Side-chain replacements in a nanobody against a putative nucleotide hydrolase

The target is a putative 2'-deoxynucleoside 5'-phosphate N-hydrolase 1 from Bacillaceae.

Target sequence: MKIYFAGSIRGGRQDVDRYQELITLLKSYGEVLTEHVGDYSLSVAGQHQLDDVFIHDRDLEWLNSSDLIVAETSVPSLGVGYEIANAEFAGIPIFVLHRKGTNQISAMIHGSKNIEFHEYSTLDEAKELLKNRLEGHKVGQK

Starting nanobody, numbered sequentially along the chain: QVQLQESGGGLVQAGGSLRLSCAASGNTFDIRRLGWYRQAPGKEREFVAAININGYTRYADSVKGRFTISRDNAKNTVYLQMNSLKPEDTAVYYCASGAGEYWGQGTQVTVSS

The two are predicted to dock like this:
């Protein structure tokens, strides 16, 4: 199973730590394709050193080669929104995690019938939502 | 609502070839990514191959180089060309859409020694 993880690169240390916990969990279910490597130093500075065409083409290639996108939308990001829209067009299953009390998620994401959307309060809750999704969709059991 | 209709299964000798077809209709999102799964008796259903509307493909390691998935977007039809078939490829082959929420009735593929 290949999983694309999308999250904002402009979040703070708490968001980076949260992303890494989610990515570690996802790696127990398959290969994870993501820009997030768990190093805070790869945030804004790392993005500045890479060519925009390269990042765009690589990330779309990763996305199109995936079986599932998991998007963390708690920190607003045009890039995450773009990735979600491309996944929807490509027909790739979309699972969104959004932390309660941060901001109101865009109606363009929340209103889509093709997006599995979940709010969460704690990291443990987000992990349980992912486990339920990934274990509940075992094809051989249906 | 999604409907998936498989065809092209049958009996073939080892080393032979078969071509499976899956005609898909229904919700446009759910048919943008289509794939094949298979289930042998007493085993769990396993992933074989998938293709999205943009032409990107995925294959299980056990079939890479022997099987080719393709699609005709105008007909919403997906094909699985199976070459160099082995007895261990014997299974019921299912067409599936989305995250595997919709699947067809299956078509039997039997590979004899």
């Amino acid at each position: 199973m290949k999983i694309y993880f999308a999250g904002s690169i402009r979040g703070g240390r708490q968001d980076v730590d949260r992303y890494q916990e989610l990515i570690t969990l996802l790696k127990s279910y398959g290969e994870v394709l993501t820009e997030h490597v768990g190093d805070y130093s790869l945030s804004v500075a790392g993005q500045h050193q890479l060519d925009d065409v390269f990042i765009h083409d690589r990330d779309l290639e990763w996305l199109n080669s995936s079986d599932l996108i998991v998007a963390e939308t708690s920190v607003p990001s045009l890039g995450v929104g773009y990735e979600i829209a491309n996944a929807e067009f490509a027909g790739i299953p979309i699972f969104v995690l959004h932390r309660k009390g941060t901001n109101q998620i865009s109606a363009m994401i929340h209103g889509s019938k093709n997006i599995e959307f979940h709010e969460y309060s704690t990291l443990d809750e987000a992990k349980e939502l992912l486990k339920n999704r990934l274990e509940g969709h075992k094809v051989g059991q249906k | 609502q999604v409907q998936l209709q498989e065809s092209g299964g049958g009996l073939v000798q080892a080393g032979g070839s078969l071509r499976l077809s899956c005609a898909a209709s229904g919700n446009t999102f759910d048919i943008r990514r289509l794939g094949w799964y298979r289930q042998a008796p007493g085993k769990e259903r396993e992933f074989v191959a998938a293709i999205n509307i943009n032409g990107y493909t995925r294959y299980a390691d056990s079939v890479k180089g022997r099987f080719t998935i393709s699609r005709d977007n105008a007909k919403n039809t997906v094909y699985l060309q199976m070459n160099s078939l082995k007895p261990e490829d014997t299974a019921v082959y299912y067409c599936a859409s989305g995250a595997g929420e919709y699947w067809g009735q299956g078509t039997q593929v039997t590979v004899s020694s």

All structures and binding effects here are computed rather than measured, and they may be mistaken.

1. Problem. Are Y56F and R58K, both in the binder's CDR2, predicted to improve complementarity with the target? Solution. No, predicted binding worsens greatly. Binder Y56 rests against target E61 and N64, while binder R58 forms a salt bridge with target D67, close to the like-charged K2. The variant cannot be placed reliably on the target. Lysine keeps the charge but lacks arginine's broad hydrogen-bonding group, and phenylalanine lacks the hydroxyl, so either could be responsible. The starting design remains the incumbent, the best so far.

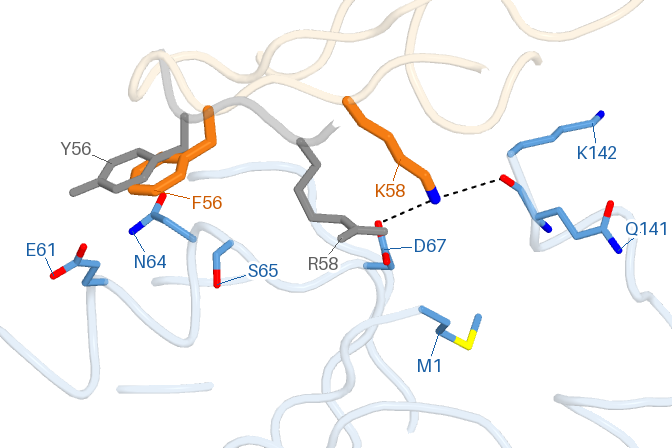
R58K and Y56F near target E61, N64 and D67, with old side chains gray, new ones orange and target residues blue. Dashes in these pictures mark polar contacts in a single prediction; the text counts only contacts that most of the models share.

2. Problem. Assess whether the variant with R32S in CDR1 and Y56V is likely to gain or lose affinity. Solution. It is likely to lose a great deal. Binder R32 hydrogen-bonds to the backbone of target E88 and F89 and lies along F89, A90 and G91 at a helix end. No dependable pose emerges for the variant. Both replacements remove bulk and may leave gaps, but their effects cannot be separated.

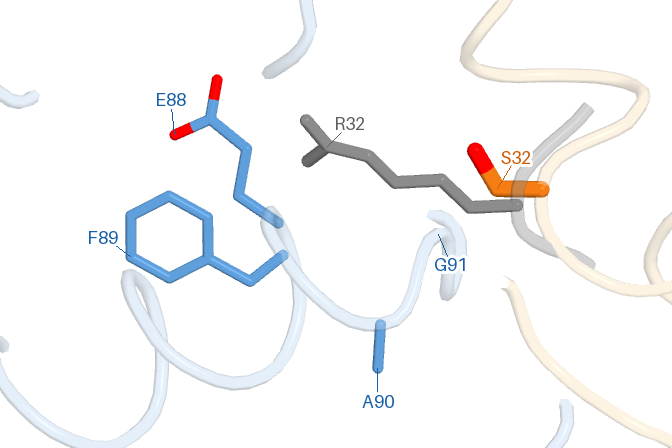
R32S beside target E88, F89, A90 and G91.

3. Problem. Can you tell whether R32L alone improves or worsens predicted binding? Solution. It improves it. Leucine gives up arginine's backbone hydrogen bonds but still covers target F89, A90 and G91, a largely nonpolar patch that may suit a shorter, uncharged side chain. Elsewhere, binder E101 gains a salt bridge with target R133, and binder I53 loses contact with A90. R32L is carried forward in the new incumbent.

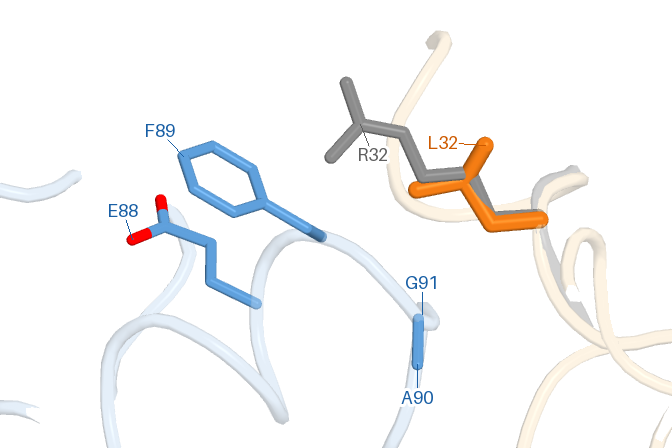
R32L beside target E88, F89, A90 and G91.

4. Problem. Determine whether the variant with N54H and Y56F in CDR2 retains, exceeds or falls short of the incumbent's predicted binding. Solution. It falls short. Binder N54 hydrogen-bonds to target N64, whereas histidine leans against A90 instead, and binder N52 also loses its bond to the N64 backbone. F56 keeps tyrosine's contacts with target E61 and N64. The disrupted hydrogen bonding is a plausible cause, though neither replacement is isolated.

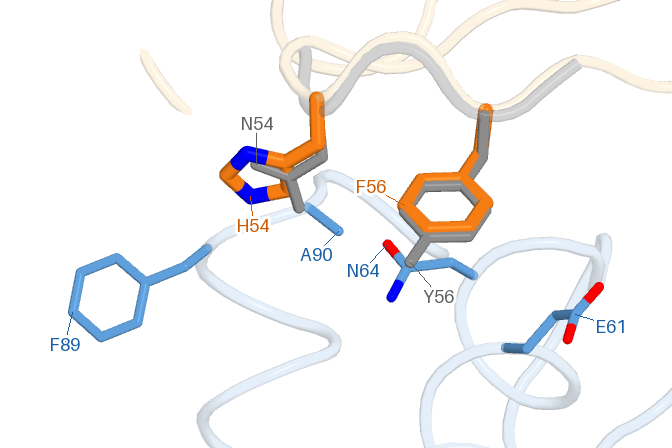
Y56F and N54H with target E61, N64, F89 and A90.

5. Problem. Does E101D, in CDR3, improve the modelled fit to the target? Solution. No, predicted binding is about unchanged. Binder E101 forms a salt bridge with target R133, while the shorter aspartate makes no lasting contact. This suggests that the bridge contributes little in this design. The incumbent keeps E101.

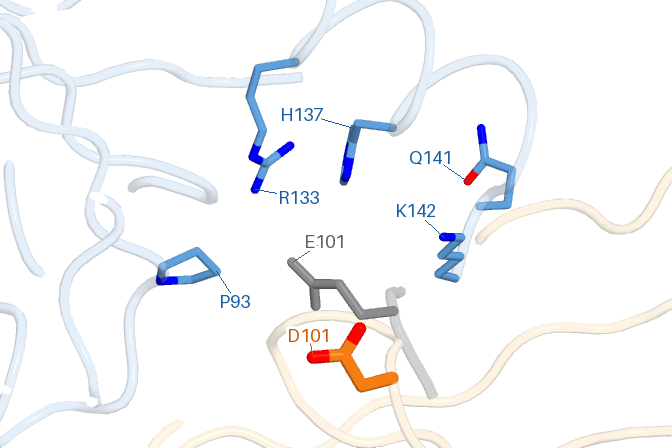
E101D near target R133, H137 and K142.

6. Problem. Assess whether R33N, in CDR1, is likely to gain or lose affinity. Solution. It is likely to lose heavily. Binder R33 lies against target D67 and forms a salt bridge with it. With asparagine, the binder's position becomes uncertain. A short, neutral amide probably cannot supply the reach and charge that this loop aspartate favors.

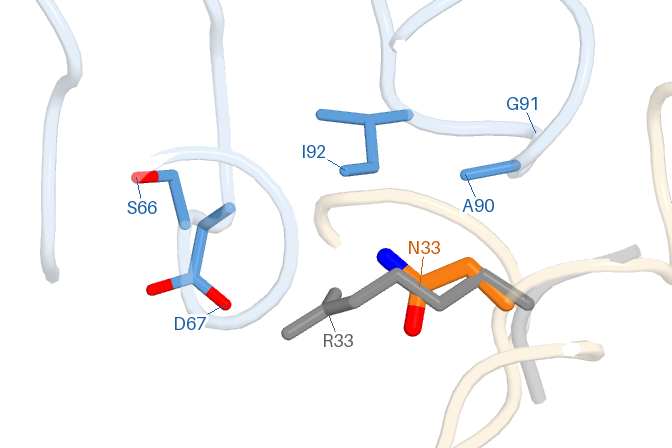
R33N near target D67, G91 and I92.

7. Problem. Do L32M and Y56F together improve or worsen predicted binding? Solution. They worsen it sharply. The incumbent has L32 against target F89, A90 and G91, and Y56 against target E61 and N64, but the variant has no trustworthy pose. Methionine is longer and more flexible than leucine and may sit less well. The lost tyrosine hydroxyl could also matter.

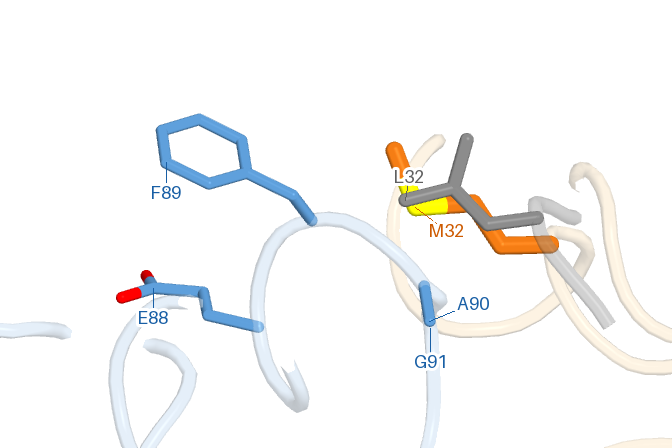
L32M beside target E88, F89, A90 and G91.

8. Problem. Determine whether F29Y, in CDR1, retains, exceeds or falls short of the incumbent's predicted binding. Solution. It falls short. Binder F29 nestles against target E88, G91 and N114. With tyrosine the pose is uncertain, so the cause can only be inferred: the site may fit phenylalanine closely, leaving no room or partner for a hydroxyl.

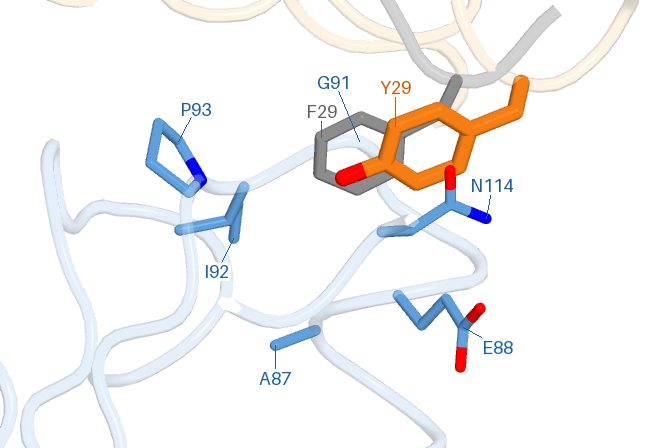
F29Y among target E88, G91, I92 and N114.

9. Problem. Is N54F predicted to improve complementarity at the interface? Solution. No, predicted binding worsens greatly. Phenylalanine cannot make the hydrogen bond from binder N54 to target N64, and the variant finds no clear placement. As with histidine, a bulky ring seems a poor substitute for the small amide.

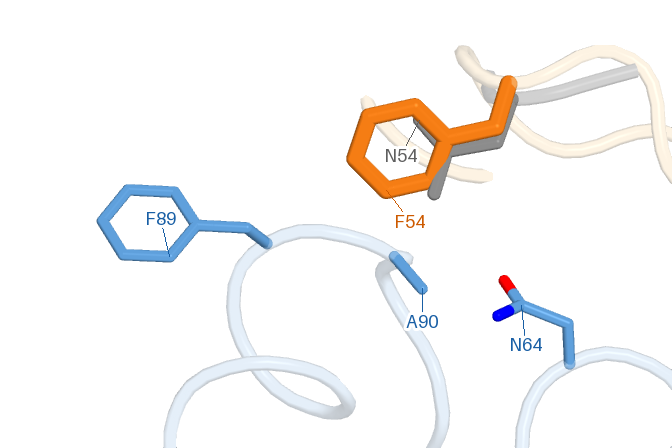
N54F near target N64, F89 and A90.

10. Problem. Assess whether the variant with A99P and Y102R in CDR3 is likely to gain or lose affinity. Solution. A large loss is likely. In the incumbent, binder A99 touches target D67 and hydrogen-bonds through its backbone to H137, while binder Y102 only grazes target K142. The variant's pose is unresolved. Proline constrains the backbone and removes its NH, and arginine brings positive charge near a lysine, so either might be harmful.

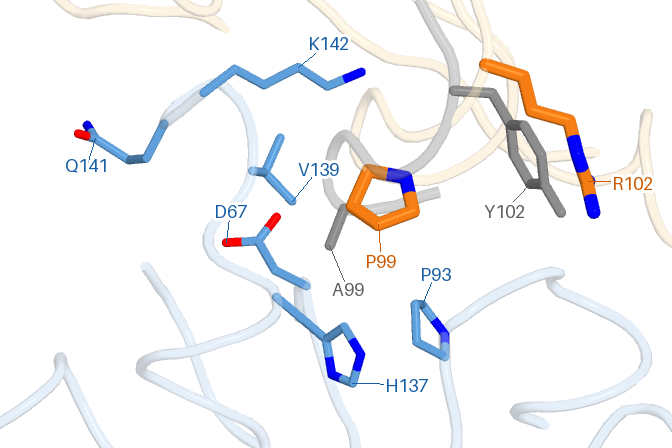
A99P and Y102R near target D67, H137 and K142.

11. Problem. Can you tell whether R33F improves or worsens predicted binding? Solution. It worsens it greatly. Phenylalanine cannot replace the salt bridge from binder R33 to target D67, and no reliable complex results. Since a polar amide and an aromatic ring both fare badly here, the positive charge probably matters.

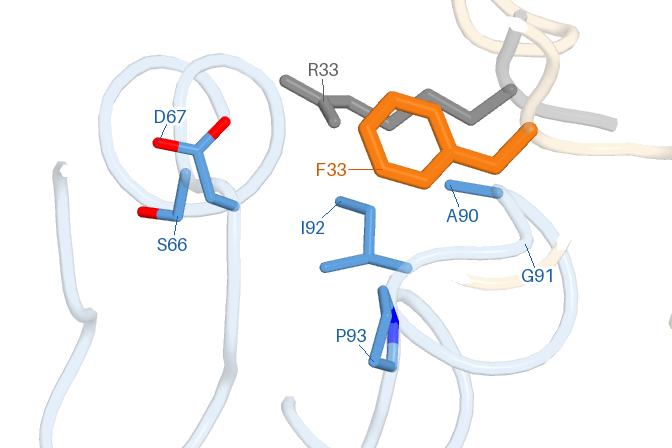
R33F near target D67, G91, I92 and P93.

12. Problem. Determine whether R33F combined with Y56G retains, exceeds or falls short of the incumbent's predicted binding. Solution. It falls far short, again without a credible pose. The variant lacks both the arginine that pairs with target D67 and the ring that covers target E61 and N64. R33F is already very costly alone, so this says little about glycine.

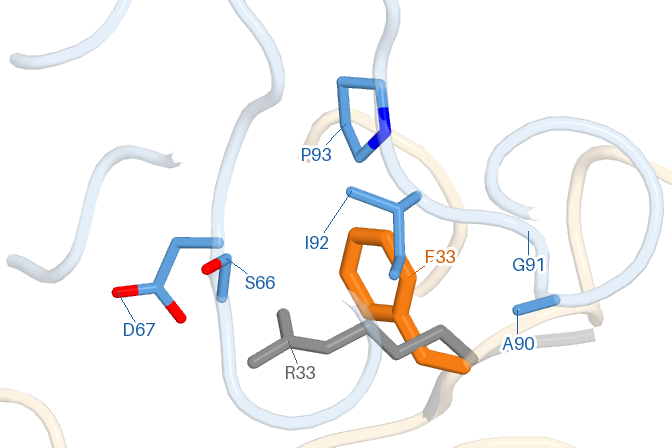
R33F near target D67, G91 and I92, with the variant overlaid on the earlier design's pose.

13. Problem. Do F29V and R58Q improve the modelled fit to the target? Solution. No, predicted binding is far weaker, and the binder's placement is doubtful. Valine removes the ring that meets target E88, G91 and N114. Glutamine removes the charge with which binder R58, lying against target K2, pairs with D67. This variant cannot apportion the loss.

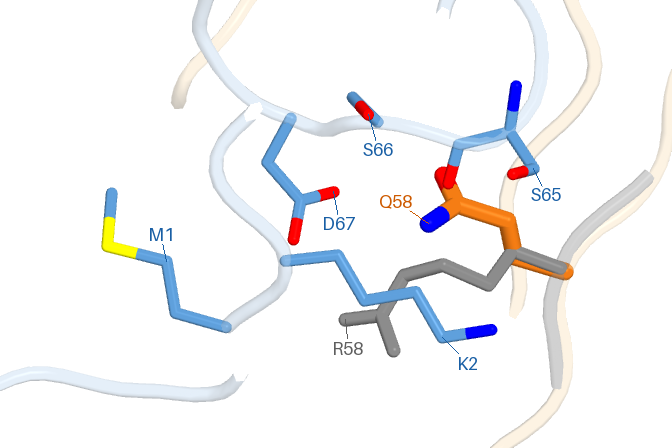
R58Q near target K2 and D67, with the variant overlaid on the earlier design's pose.

14. Problem. Assess whether N54L is likely to gain or lose affinity. Solution. It is likely to lose substantially, and no settled pose appears. Leucine is close to asparagine in size but cannot hydrogen-bond to target N64. That points to the amide's chemistry, beyond its compactness, as the need at binder position 54.

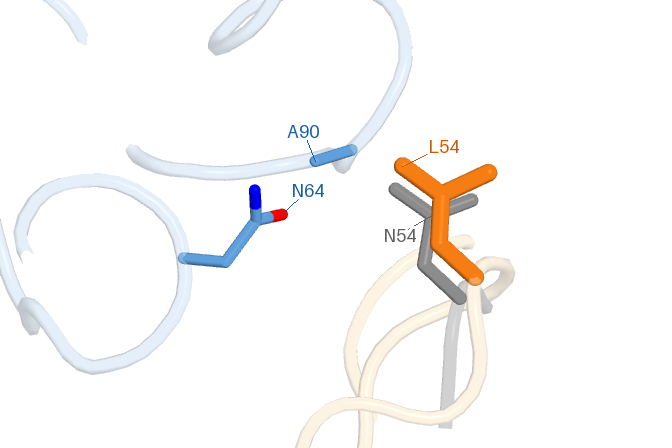
N54L near target N64 and A90.

15. Problem. Does F29V alone improve or worsen predicted binding? Solution. It worsens it greatly and leaves the pose uncertain. Valine is probably too small to span target E88, G91 and N114. Together with F29Y, this suggests a site that fits phenylalanine closely. It also means that variant 13 says little about R58Q.

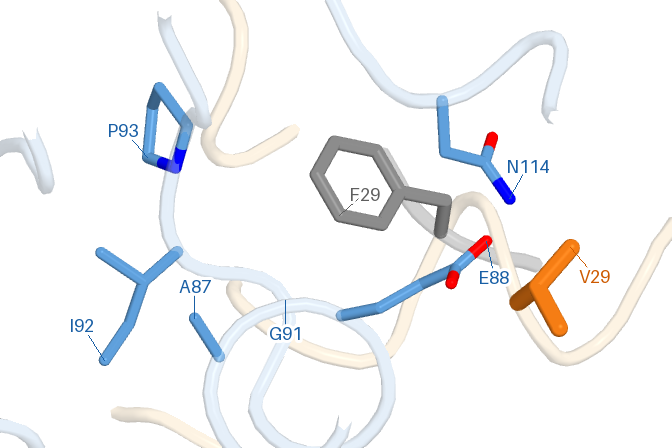
F29V among target E88, G91, I92 and N114.

16. Problem. Determine whether L32N retains, exceeds or falls short of the incumbent's predicted binding. Solution. It exceeds it. Leucine's nonpolar contacts with target F89, A90 and G91 give way to a hydrogen bond from asparagine to the F89 backbone. Helix ends often expose carbonyls, and asparagine may combine leucine's compactness with some of arginine's ability to bond to them. Nearby, binder R33 gains contact with target I92 and lies less closely against D67, though their salt bridge persists, and binder I53 meets target F89. The improvement comes despite binder R58 nearing the like-charged target K2 and binder E101 losing its bridge to target R133. N32 is carried forward in the new incumbent.

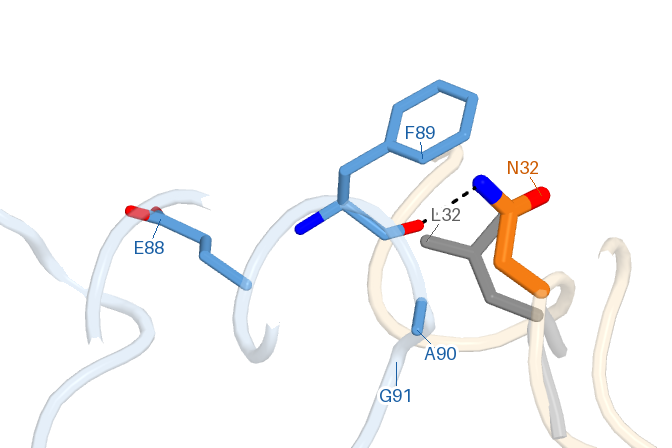
L32N beside target E88, F89, A90 and G91.

17. Problem. Are N32S and R33G predicted to improve complementarity? Solution. No, predicted binding worsens greatly, with no dependable pose. Serine may not reach the target F89 backbone as binder N32 does. Glycine removes the side chain that pairs with target D67 and touches G91 and I92. Earlier replacements of R33 make that loss a strong suspect, but serine's share is unknown.

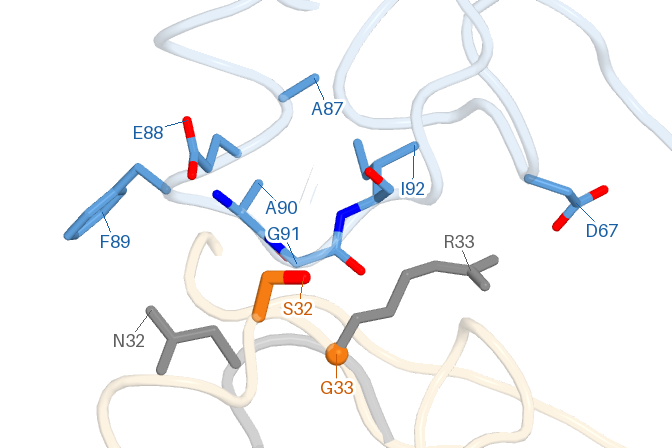
N32S and R33G near target D67, F89, G91 and I92, with the variant overlaid on the earlier design's pose.

18. Problem. Assess whether the variant with A99I and E101D in CDR3 is likely to gain or lose affinity. Solution. It is likely to gain a great deal. In the incumbent, binder A99 only brushes target P93, and binder E101 has no stable partner. I99 fits against target M1, D67, R133 and H137 and hydrogen-bonds through its backbone to H137, while D101 forms a salt bridge with R133. Binder N27 gains a hydrogen bond to target N114, R33 settles against D67 again, and I53 moves from F89 to A90. Binder R58 also no longer brings its charge close to that of target K2. Isoleucine plausibly fills space that alanine leaves empty. E101D was neutral alone, but in a different design, so the credit belongs to the pair. Both replacements are carried forward.

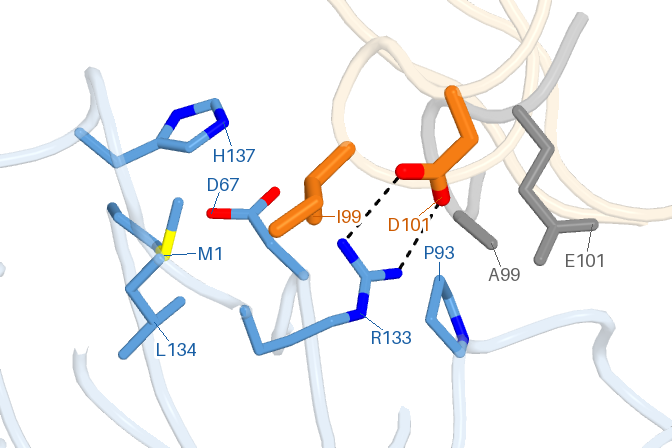
A99I and E101D near target M1, D67, R133 and H137, with the earlier binder overlaid on the variant's pose.

Variant 18 is the best overall. It differs from the start by R32N, A99I and E101D, and is predicted to bind far better, with a confidently modelled interface.

Final sequence: QVQLQESGGGLVQAGGSLRLSCAASGNTFDINRLGWYRQAPGKEREFVAAININGYTRYADSVKGRFTISRDNAKNTVYLQMNSLKPEDTAVYYCASGIGDYWGQGTQVTVSS

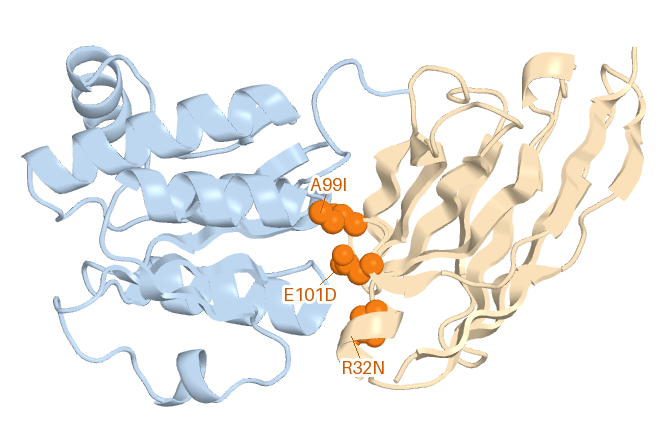
The whole final complex, with the target pale blue, the binder pale orange and side chains that differ from the start as orange spheres.

The predictions favor a binder that offers positive charge to target D67 and hydrogen bonds to target N64. Arginine at binder position 33 and asparagine at 54 are well supported by single replacements. Binder N52 also bonds to N64. Binder Y56, against target E61 and N64, and R58, paired with D67, appear worth keeping, though neither is varied alone.

Around target E88 to G91, the predictions favor phenylalanine at binder position 29 and a medium-sized side chain at 32, preferably asparagine bonded to the F89 backbone. Near target R133 and H137, they favor isoleucine at binder position 99 together with aspartate at 101.

They argue against removing the charge at binder position 33, putting nonpolar or bulky residues at 54, and shrinking or hydroxylating the ring at 29. Serine or methionine at 32, proline at 99 and arginine at 102 also warrant caution, although each fares badly only alongside another replacement.